# Editing a minibinder against a GIY-YIG domain-containing protein

The target is a GIY-YIG domain-containing protein from Desulfotomaculum copahuensis.

Target sequence: MSYIVWKPIAERPRAYVFLGCEKQKNEKRSIYLGATPERAAARLRKLIGINDEYFHLVTELYRGRPGRKPQKSDQEKVIRSLLRLKARYKDEYVQSILEKALSDLGNNVAL

Starting binder sequence: DREFERFLRSPEVPELLRRHLRVFMRMVRRAPRSAEAVDRIMMDLVEGFNRAFGGLESRTHRAAMDAMIRAYRRARRRLARRQ

Folding the sequences together gives this model.
């Protein structure tokens, strides 16, 4: 079973993954992923690819970071997430989905 | 798909989460014609979900992730059947 550990090294926690490790087998090998969930997720993707295990480990990366604090507005976070997708996906259909979602969330001007 | 909509209507799902997950469903269901494209969309959506809702109550967060993974698996199966 693979799992994430955040090590509180210095002032900045660092994420490690233990791949396919069974504690009973005394497997000690861990792989450094990074100091932010974003960098750690990118490294993890290169190591194990995209699959169910990847998605669960990414969730552990984001939720398990020590010292994580809620940011200001959940609405601002959602808008930022959608804008990030809009910048990445240029497909016309995806753009229309994202533009409608952003219009519905952020502005309420289009009444 | 009915299962995903049933989850979205659950009272423990906040309105912002419901709206974000509807975007998720639309993108995953209308994914491009390749498994690679579905995987990329899913990866980006999971990261966005975790950035926006990382502070969500644990039971609800797990339920949302499970629903997203099931929808992803259905999208991959649909592509496999088209071959």
């Amino acid at each position: 079973m693979s799992y994430i550990v955040w090590k509180p090294i210095a002032e900045r926690p660092r994420a490690y993954v233990f791949l396919g490790c069974e504690k009973q087998k005394n497997e000690k090998r861990s792989i450094y992923l990074g100091a932010t969930p974003e960098r750690a997720a990118a490294r993890l993707r290169k190591l194990i690819g995209i699959n169910d295990e990847y998605f669960h480990l990414v969730t552990e990366l984001y939720r398990g970071r020590p010292g994580r604090k809620p940011q200001k507005s959940d609405q601002e976070k959602v808008i930022r997430s959608l804008l990030r997708l809009k910048a990445r996906y240029k497909d016309e259909y995806v753009q229309s989905i994202l533009e409608k979602a952003l219009s519905d969330l952020g502005n309420n001007v289009a009444l | 798909d009915r299962e995903f909509e049933r989850f979205l209507r659950s009272p423990e799902v906040p309105e912002l989460l419901r709206r974000h997950l509807r975007v998720f469903m639309r993108m995953v269901r209308r994914a491009p014609r390749s498994a690679e494209a579905v995987d990329r969309i899913m990866m980006d959506l999971v990261e966005g979900f975790n950035r926006a809702f990382g502070g969500l109550e644990s039971r609800t967060h797990r339920a949302a992730m499970d629903a997203m993974i099931r929808a992803y698996r259905r999208a991959r199966r649909r592509l496999a059947r088209r071959q």

All structures here are computed, and each edit's effect is inferred from those predictions rather than measured.

## Asp39 to Ala, Glu57 to Asn

Binding-wise, this variant is predicted to be severely impaired relative to its parent, the starting design. In the parent, helix 3 residue Asp39 rests against target Ile50, while loop residue Glu57 only grazes target Arg63. Both edits remove a negative charge, but the variant cannot be placed reliably on the target, so the cause stays unclear.

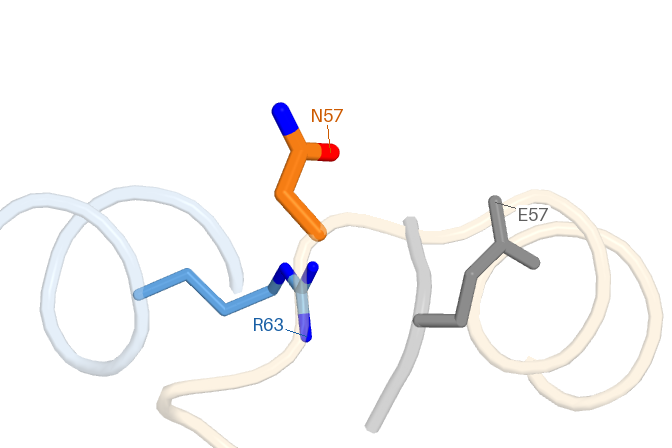
Glu57 to Asn, with the variant overlaid on the parent's pose, shows the old side chain in gray, the new in orange and target Arg63 in blue. The close-ups each come from a single predicted structure, whose polar contacts are dashed; the text follows the consensus of the predictions, so the two can differ.

## Ile41 to Trp, Asp44 to Leu

Judged against the parent, these helix 3 edits confer greatly diminished predicted binding. The parent's Ile41 touches target Tyr89, and Asp44 forms a salt bridge with target Arg88 and a hydrogen bond to Tyr89. Leucine can make neither side-chain bond, and tryptophan may crowd the site. No dependable pose emerges to test either idea.

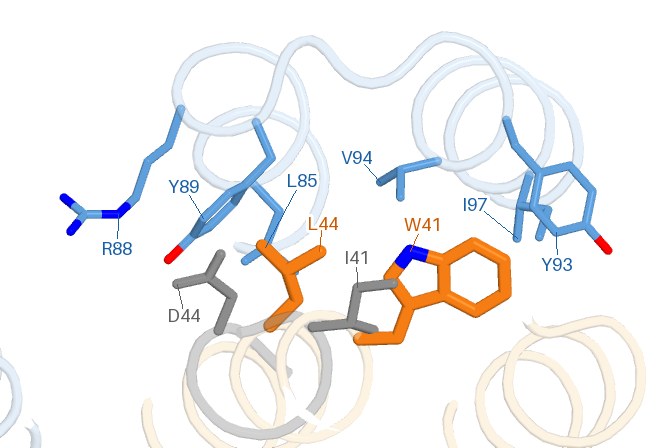
Asp44 to Leu and Ile41 to Trp are shown near target Leu85, Arg88 and Tyr89.

## Arg19 to Ile

Given this helix 2 edit, the variant is expected to surpass the parent in binding. Arg19 hydrogen-bonds to the backbone of target Asp104 and touches Leu105. Isoleucine gives up the bond but meets both Ala101 and Leu105, suggesting that this patch prefers a compact hydrophobic side chain. The variant becomes the parent.

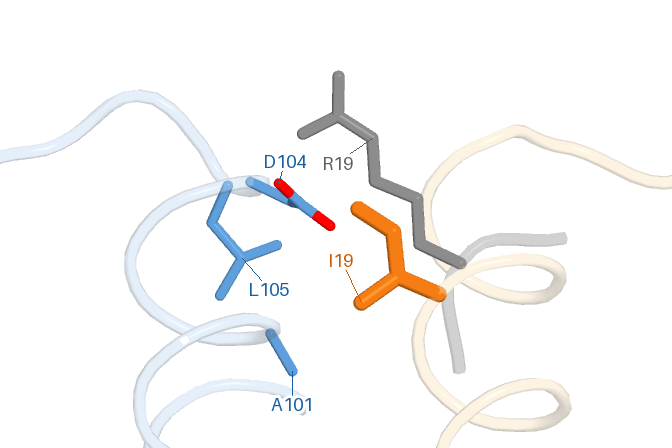
Arg19 to Ile is shown with target Ala101, Asp104 and Leu105.

## Arg30 to Ser, Arg62 to Tyr, Ile69 to Leu

In this variant, the binder's modelled hold is weaker. Ser30 keeps arginine's contact with target Tyr93. On helix 4, the binder's new Tyr62 trades target His56 for Thr59, and Leu69 adds target Asp52 to isoleucine's partners, Phe55 and His56. These changes reveal no clear culprit, and the parent stays.

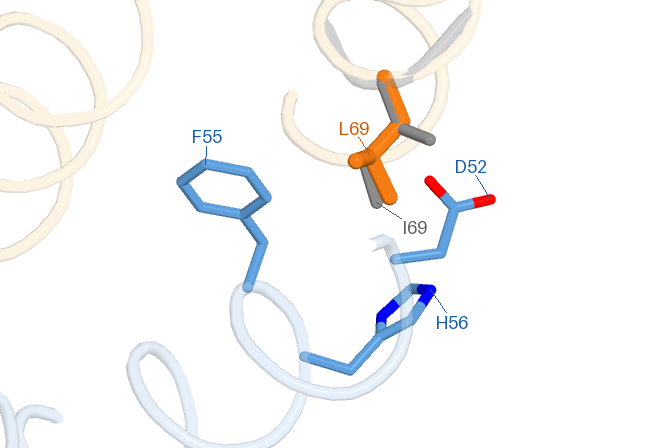
Ile69 to Leu is shown with target Asp52, Phe55 and His56.

## Val46 to Phe

Binding-wise, the Phe46 variant is predicted to be impaired. Valine sits against target Phe55, and the ring reaches Val58 as well. However, the binder's His20 loses its hydrogen bond to target Ser81, and Glu47 its salt bridge to target Arg88. The extra bulk may disturb how helix 3 is seated.

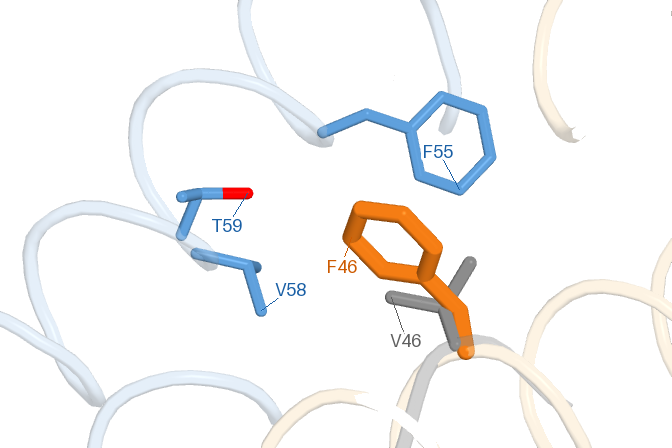
Val46 to Phe is shown with target Phe55, Val58 and Thr59.

## Met42 to Lys, Leu45 to Arg, Glu47 to Ala

Against the parent, these edits confer sharply diminished predicted binding. The parent's Met42 and Leu45 cover target Phe55 and Leu85, while Glu47 pairs with target Arg88 despite lying near Glu38. The variant finds no convincing pose. Placing charges against hydrophobic residues is a plausible cause, though the edits cannot be separated.

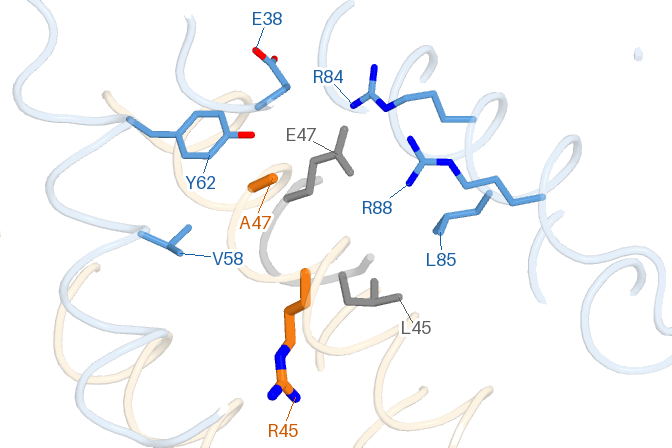
Glu47 to Ala and Leu45 to Arg are overlaid on the parent's pose near target Glu38, Leu85 and Arg88.

## Arg30 to His

With His30, the variant is expected to roughly equal the parent in binding. Histidine retains arginine's contact with target Tyr93 and adds a hydrogen bond to Asp91. The bond brings no evident benefit, perhaps because water competes for it, and the edit is not kept.

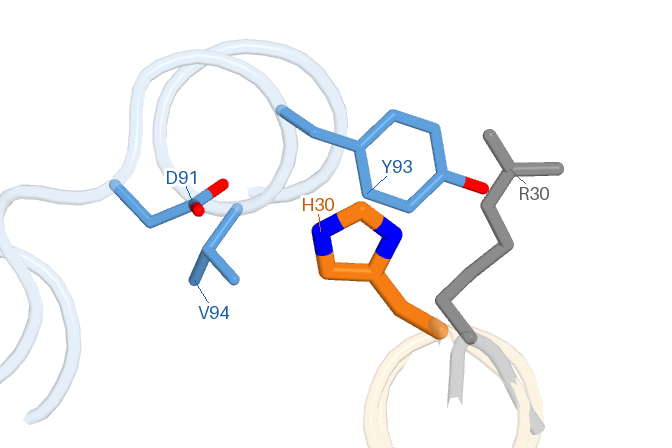
Arg30 to His is shown with target Asp91, Tyr93 and Val94.

## Leu45 to Val, Arg73 to Lys

The binder's predicted hold is essentially unchanged in this variant. Val45 still touches target Leu85, and Lys73 preserves the salt bridge to target Asp52. Each edit conserves the original chemistry, which probably explains the tolerance. Neither is carried forward.

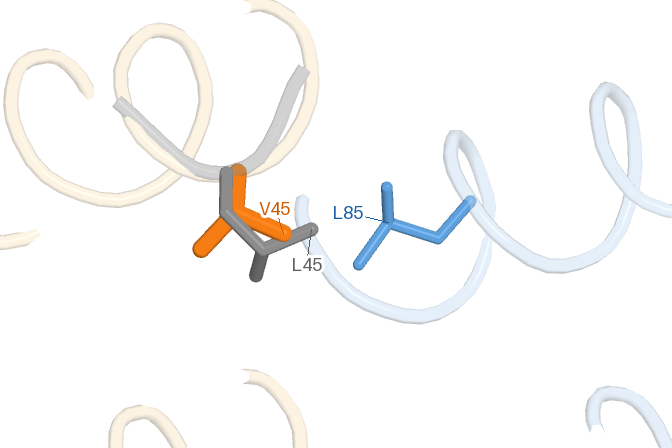
Leu45 to Val is shown with target Leu85.

## Arg26 to His, Met43 to Val, Glu57 to Pro

Binding-wise, this variant is predicted to be improved. Arg26 touches target Ile97; histidine keeps that contact and also lies against Tyr93, hydrogen-bonding to it. Val43 retains methionine's partners, target Arg45 and Ile50. Pro57, like glutamate, only brushes target Arg63, but may stiffen the loop. No edit can be credited alone, and all three enter the parent.

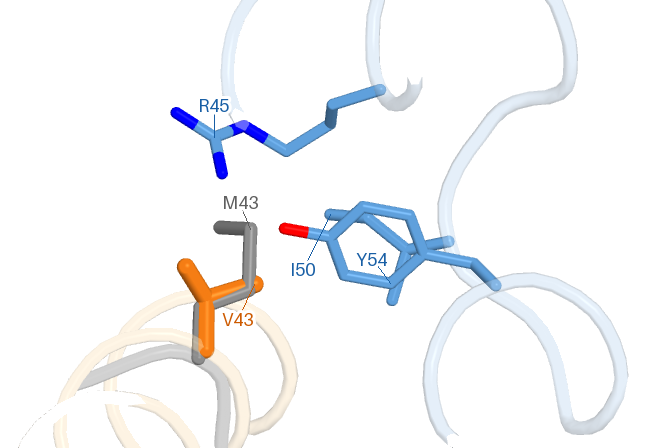
Met43 to Val is shown with target Arg45, Ile50 and Tyr54.

## Arg40 to Ile, Ala52 to Lys, Phe53 to Asp

Judged against the parent, this combination confers diminished predicted binding. Ile40 loses arginine's contacts with target Tyr89, and Lys52 loses alanine's with target Lys77 and Val78. Asp53 abandons phenylalanine's partner, Val78, for salt bridges to target Arg63 and Arg68. The new charge pairs apparently cannot offset the lost packing, which includes binder Leu45 against target Leu85.

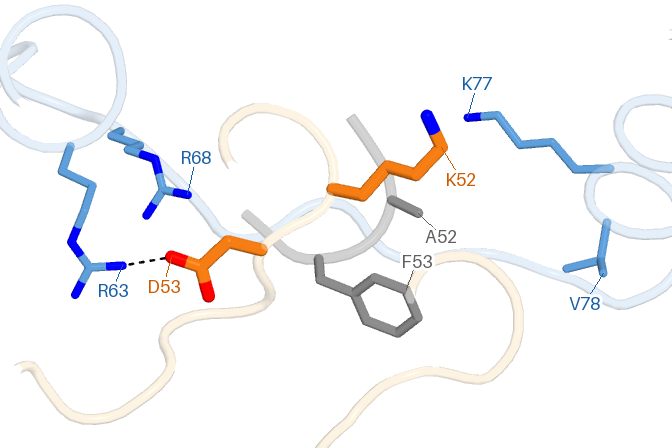
Phe53 to Asp and Ala52 to Lys are shown with target Arg63, Arg68, Lys77 and Val78.

## Met42 to Tyr

Given Tyr42, the variant is expected to fall short of the parent in binding. Methionine nestles against target Phe55, whereas tyrosine hardly reaches it, and binder Ile19 loses target Ala101. A rigid ring may fit here less readily than a flexible chain.

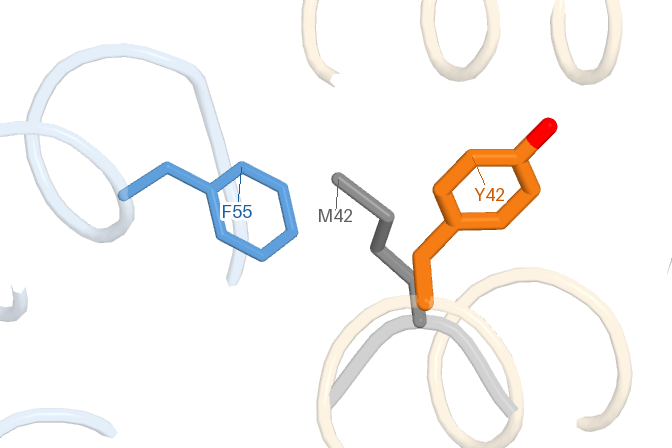
Met42 to Tyr is shown with target Phe55.

## Arg30 to Leu, Asp44 to Trp, Leu56 to Asp

In this variant, the modelled hold is far weaker. Leu30 keeps target Tyr93 and adds Ile97. Trp44 meets target Leu85 and still hydrogen-bonds to Tyr89, but forfeits the Arg88 salt bridge. Asp56 loses leucine's backbone hydrogen bond to target Arg63. The whole pose shifts, possibly because anchors in both helix 3 and the loop are disturbed.

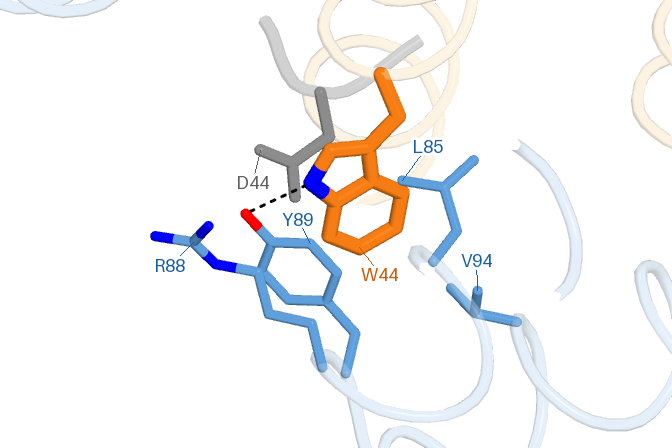
Asp44 to Trp is shown with target Leu85, Arg88, Tyr89 and Val94.

## Gly48 to Glu, Tyr72 to Trp

Binding-wise, the variant with this pair is predicted to be improved. Gly48 scarcely meets target Ser81; glutamate hydrogen-bonds to it, lies against Leu85 and forms a salt bridge with Arg84. It should also favor helix formation more than glycine does. Trp72 extends tyrosine's contact with target Phe55 to Ile50 and Asn51. Either edit could contribute, and both join the parent.

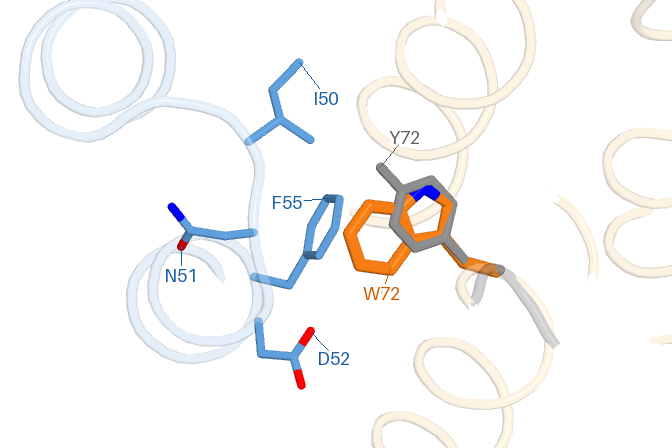
Tyr72 to Trp is shown with target Ile50, Asn51, Asp52 and Phe55.

## Glu15 to Ala, Leu16 to Met, Phe53 to Tyr

Relative to the parent, these edits confer diminished predicted binding. Ala15 drops glutamate's glancing contact with target Asn108. Met16 keeps target Asp74 and Gln75 while adding Val78 and Leu105, and Tyr53 stays against Val78. Binder Arg51 loses target Tyr62, but the contacts do not clearly explain the decline.

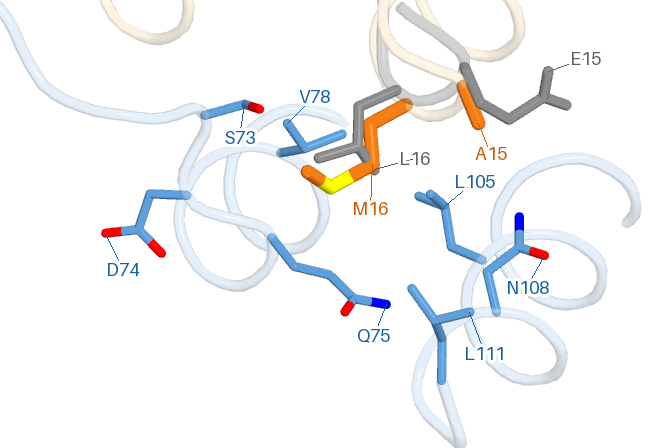
Leu16 to Met and Glu15 to Ala are shown near target Asp74, Gln75, Val78, Leu105 and Asn108.

## Trp72 to Gln

With Gln72, the variant is expected to bind about as well as the parent. Glutamine only skims target Phe55 and gives up Ile50 and Asn51, so the large ring appears dispensable. This points toward Glu48 as the source of the earlier gain, although that edit is not tested alone. The parent keeps Trp72.

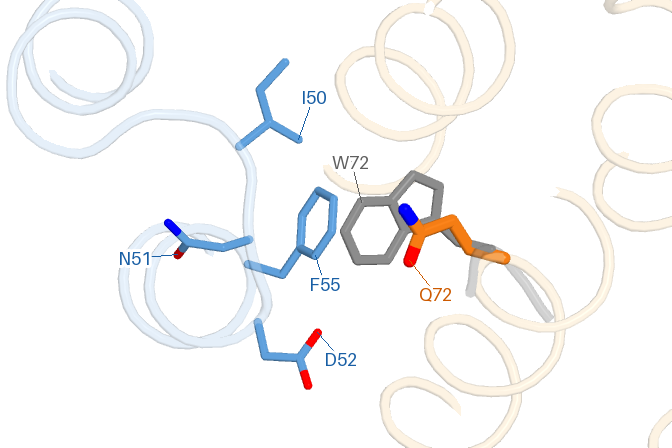
Trp72 to Gln is shown with target Ile50, Asn51, Asp52 and Phe55.

## Val46 to Leu, Glu48 to Tyr, Phe53 to Trp

The binder's predicted hold is much weaker in this variant. Leu46 still meets target Phe55, and Trp53 adds target Ser73 to its Val78 contact. Tyr48 touches target Arg84 and Leu85 but lacks glutamate's salt bridge and Ser81 hydrogen bond. Those losses may matter, as may enlarging three side chains on one helix.

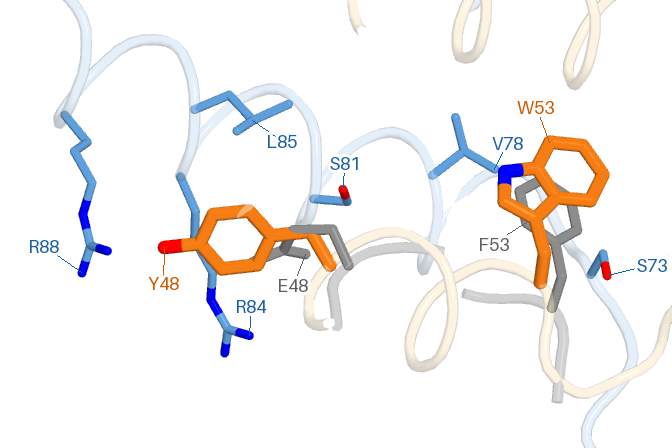
Glu48 to Tyr and Phe53 to Trp are shown near target Ser73, Val78, Ser81, Arg84 and Leu85.

## Ile41 to Val, Glu47 to Leu

Binding-wise, this variant is predicted to be about unchanged. Val41 preserves the contact with target Tyr89, and Leu47 takes over glutamate's place against target Tyr62. Glu47 has no salt bridge in this parent, which may explain why its charge is expendable. Neither edit is kept.

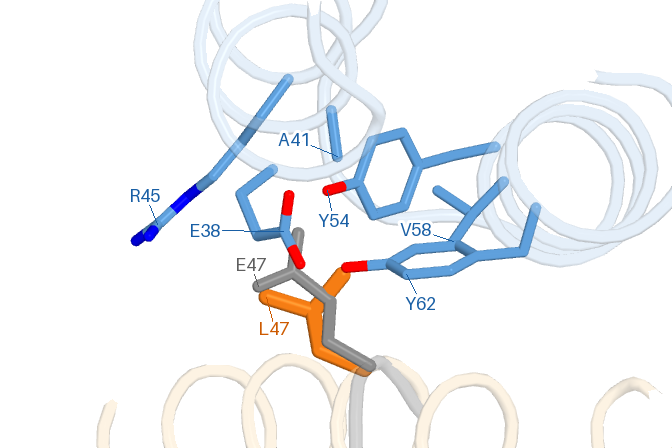
Glu47 to Leu is shown near target Glu38, Arg45, Tyr54, Val58 and Tyr62.

## Met42 to Leu

Judged against the parent, Leu42 confers diminished predicted binding. Leucine still touches target Phe55, but the binder's Val23 and Met27 lose target Leu82 and Leu85. Together with the tyrosine result, this suggests that methionine's unbranched, flexible shape matters beyond hydrophobicity alone.

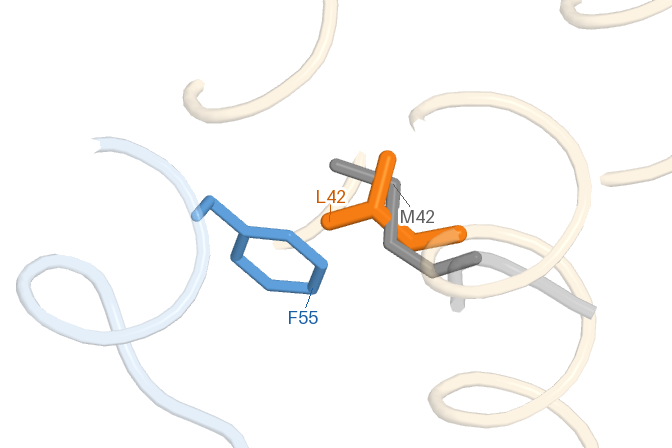
Met42 to Leu is shown with target Phe55.

## Glu15 to Asp

Given Asp15, the variant is expected to roughly match the parent in binding. Glutamate makes only marginal contact with target Asn108, and the shorter aspartate has no lasting partner. This helix 2 position seems peripheral, and the parent stays.

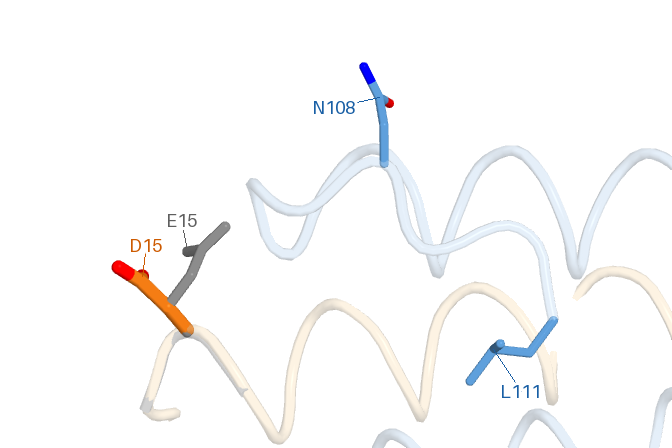
Glu15 to Asp is shown with target Asn108 and Leu111.

## The final design

The best design carries Arg19 to Ile, Arg26 to His, Met43 to Val, Gly48 to Glu, Glu57 to Pro and Tyr72 to Trp. Its interface is confidently modelled, and it is predicted to bind far better than the starting design.

Final binder sequence: DREFERFLRSPEVPELLRIHLRVFMHMVRRAPRSAEAVDRIMVDLVEEFNRAFGGLPSRTHRAAMDAMIRAWRRARRRLARRQ

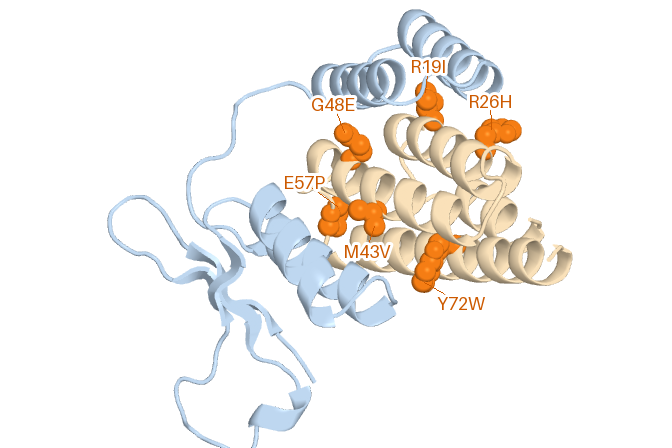
The final complex shows the target in pale blue, the binder in pale orange and side chains that differ from the start as orange spheres.

## What this target wants

The predictions favor hydrophobic side chains of the right shape: the binder's Ile19 against target Ala101 and Leu105, and Met42 and Val46 against target Phe55. These positions have the clearest evidence, from single edits. Combined edits also support leucine or valine at binder position 45, facing target Leu85, and phenylalanine at 53, facing target Val78.

Among polar contacts, the favored designs pair binder Asp44 with target Arg88 and Tyr89, Glu48 with target Ser81 and Arg84, and His26 with target Tyr93. They also keep backbone hydrogen bonds from the loop after helix 3 to target Arg63. Binder positions 15, 30, 41, 47, 72 and 73 tolerate at least some substitution.

The predictions argue against rings at binder positions 42 and 46 and leucine at 42. More tentatively, they disfavor charges facing the target's hydrophobic patches and the loss of the acidic side chains at 44 and 48. Added contacts alone do not ensure better predicted binding, especially when existing ones are displaced.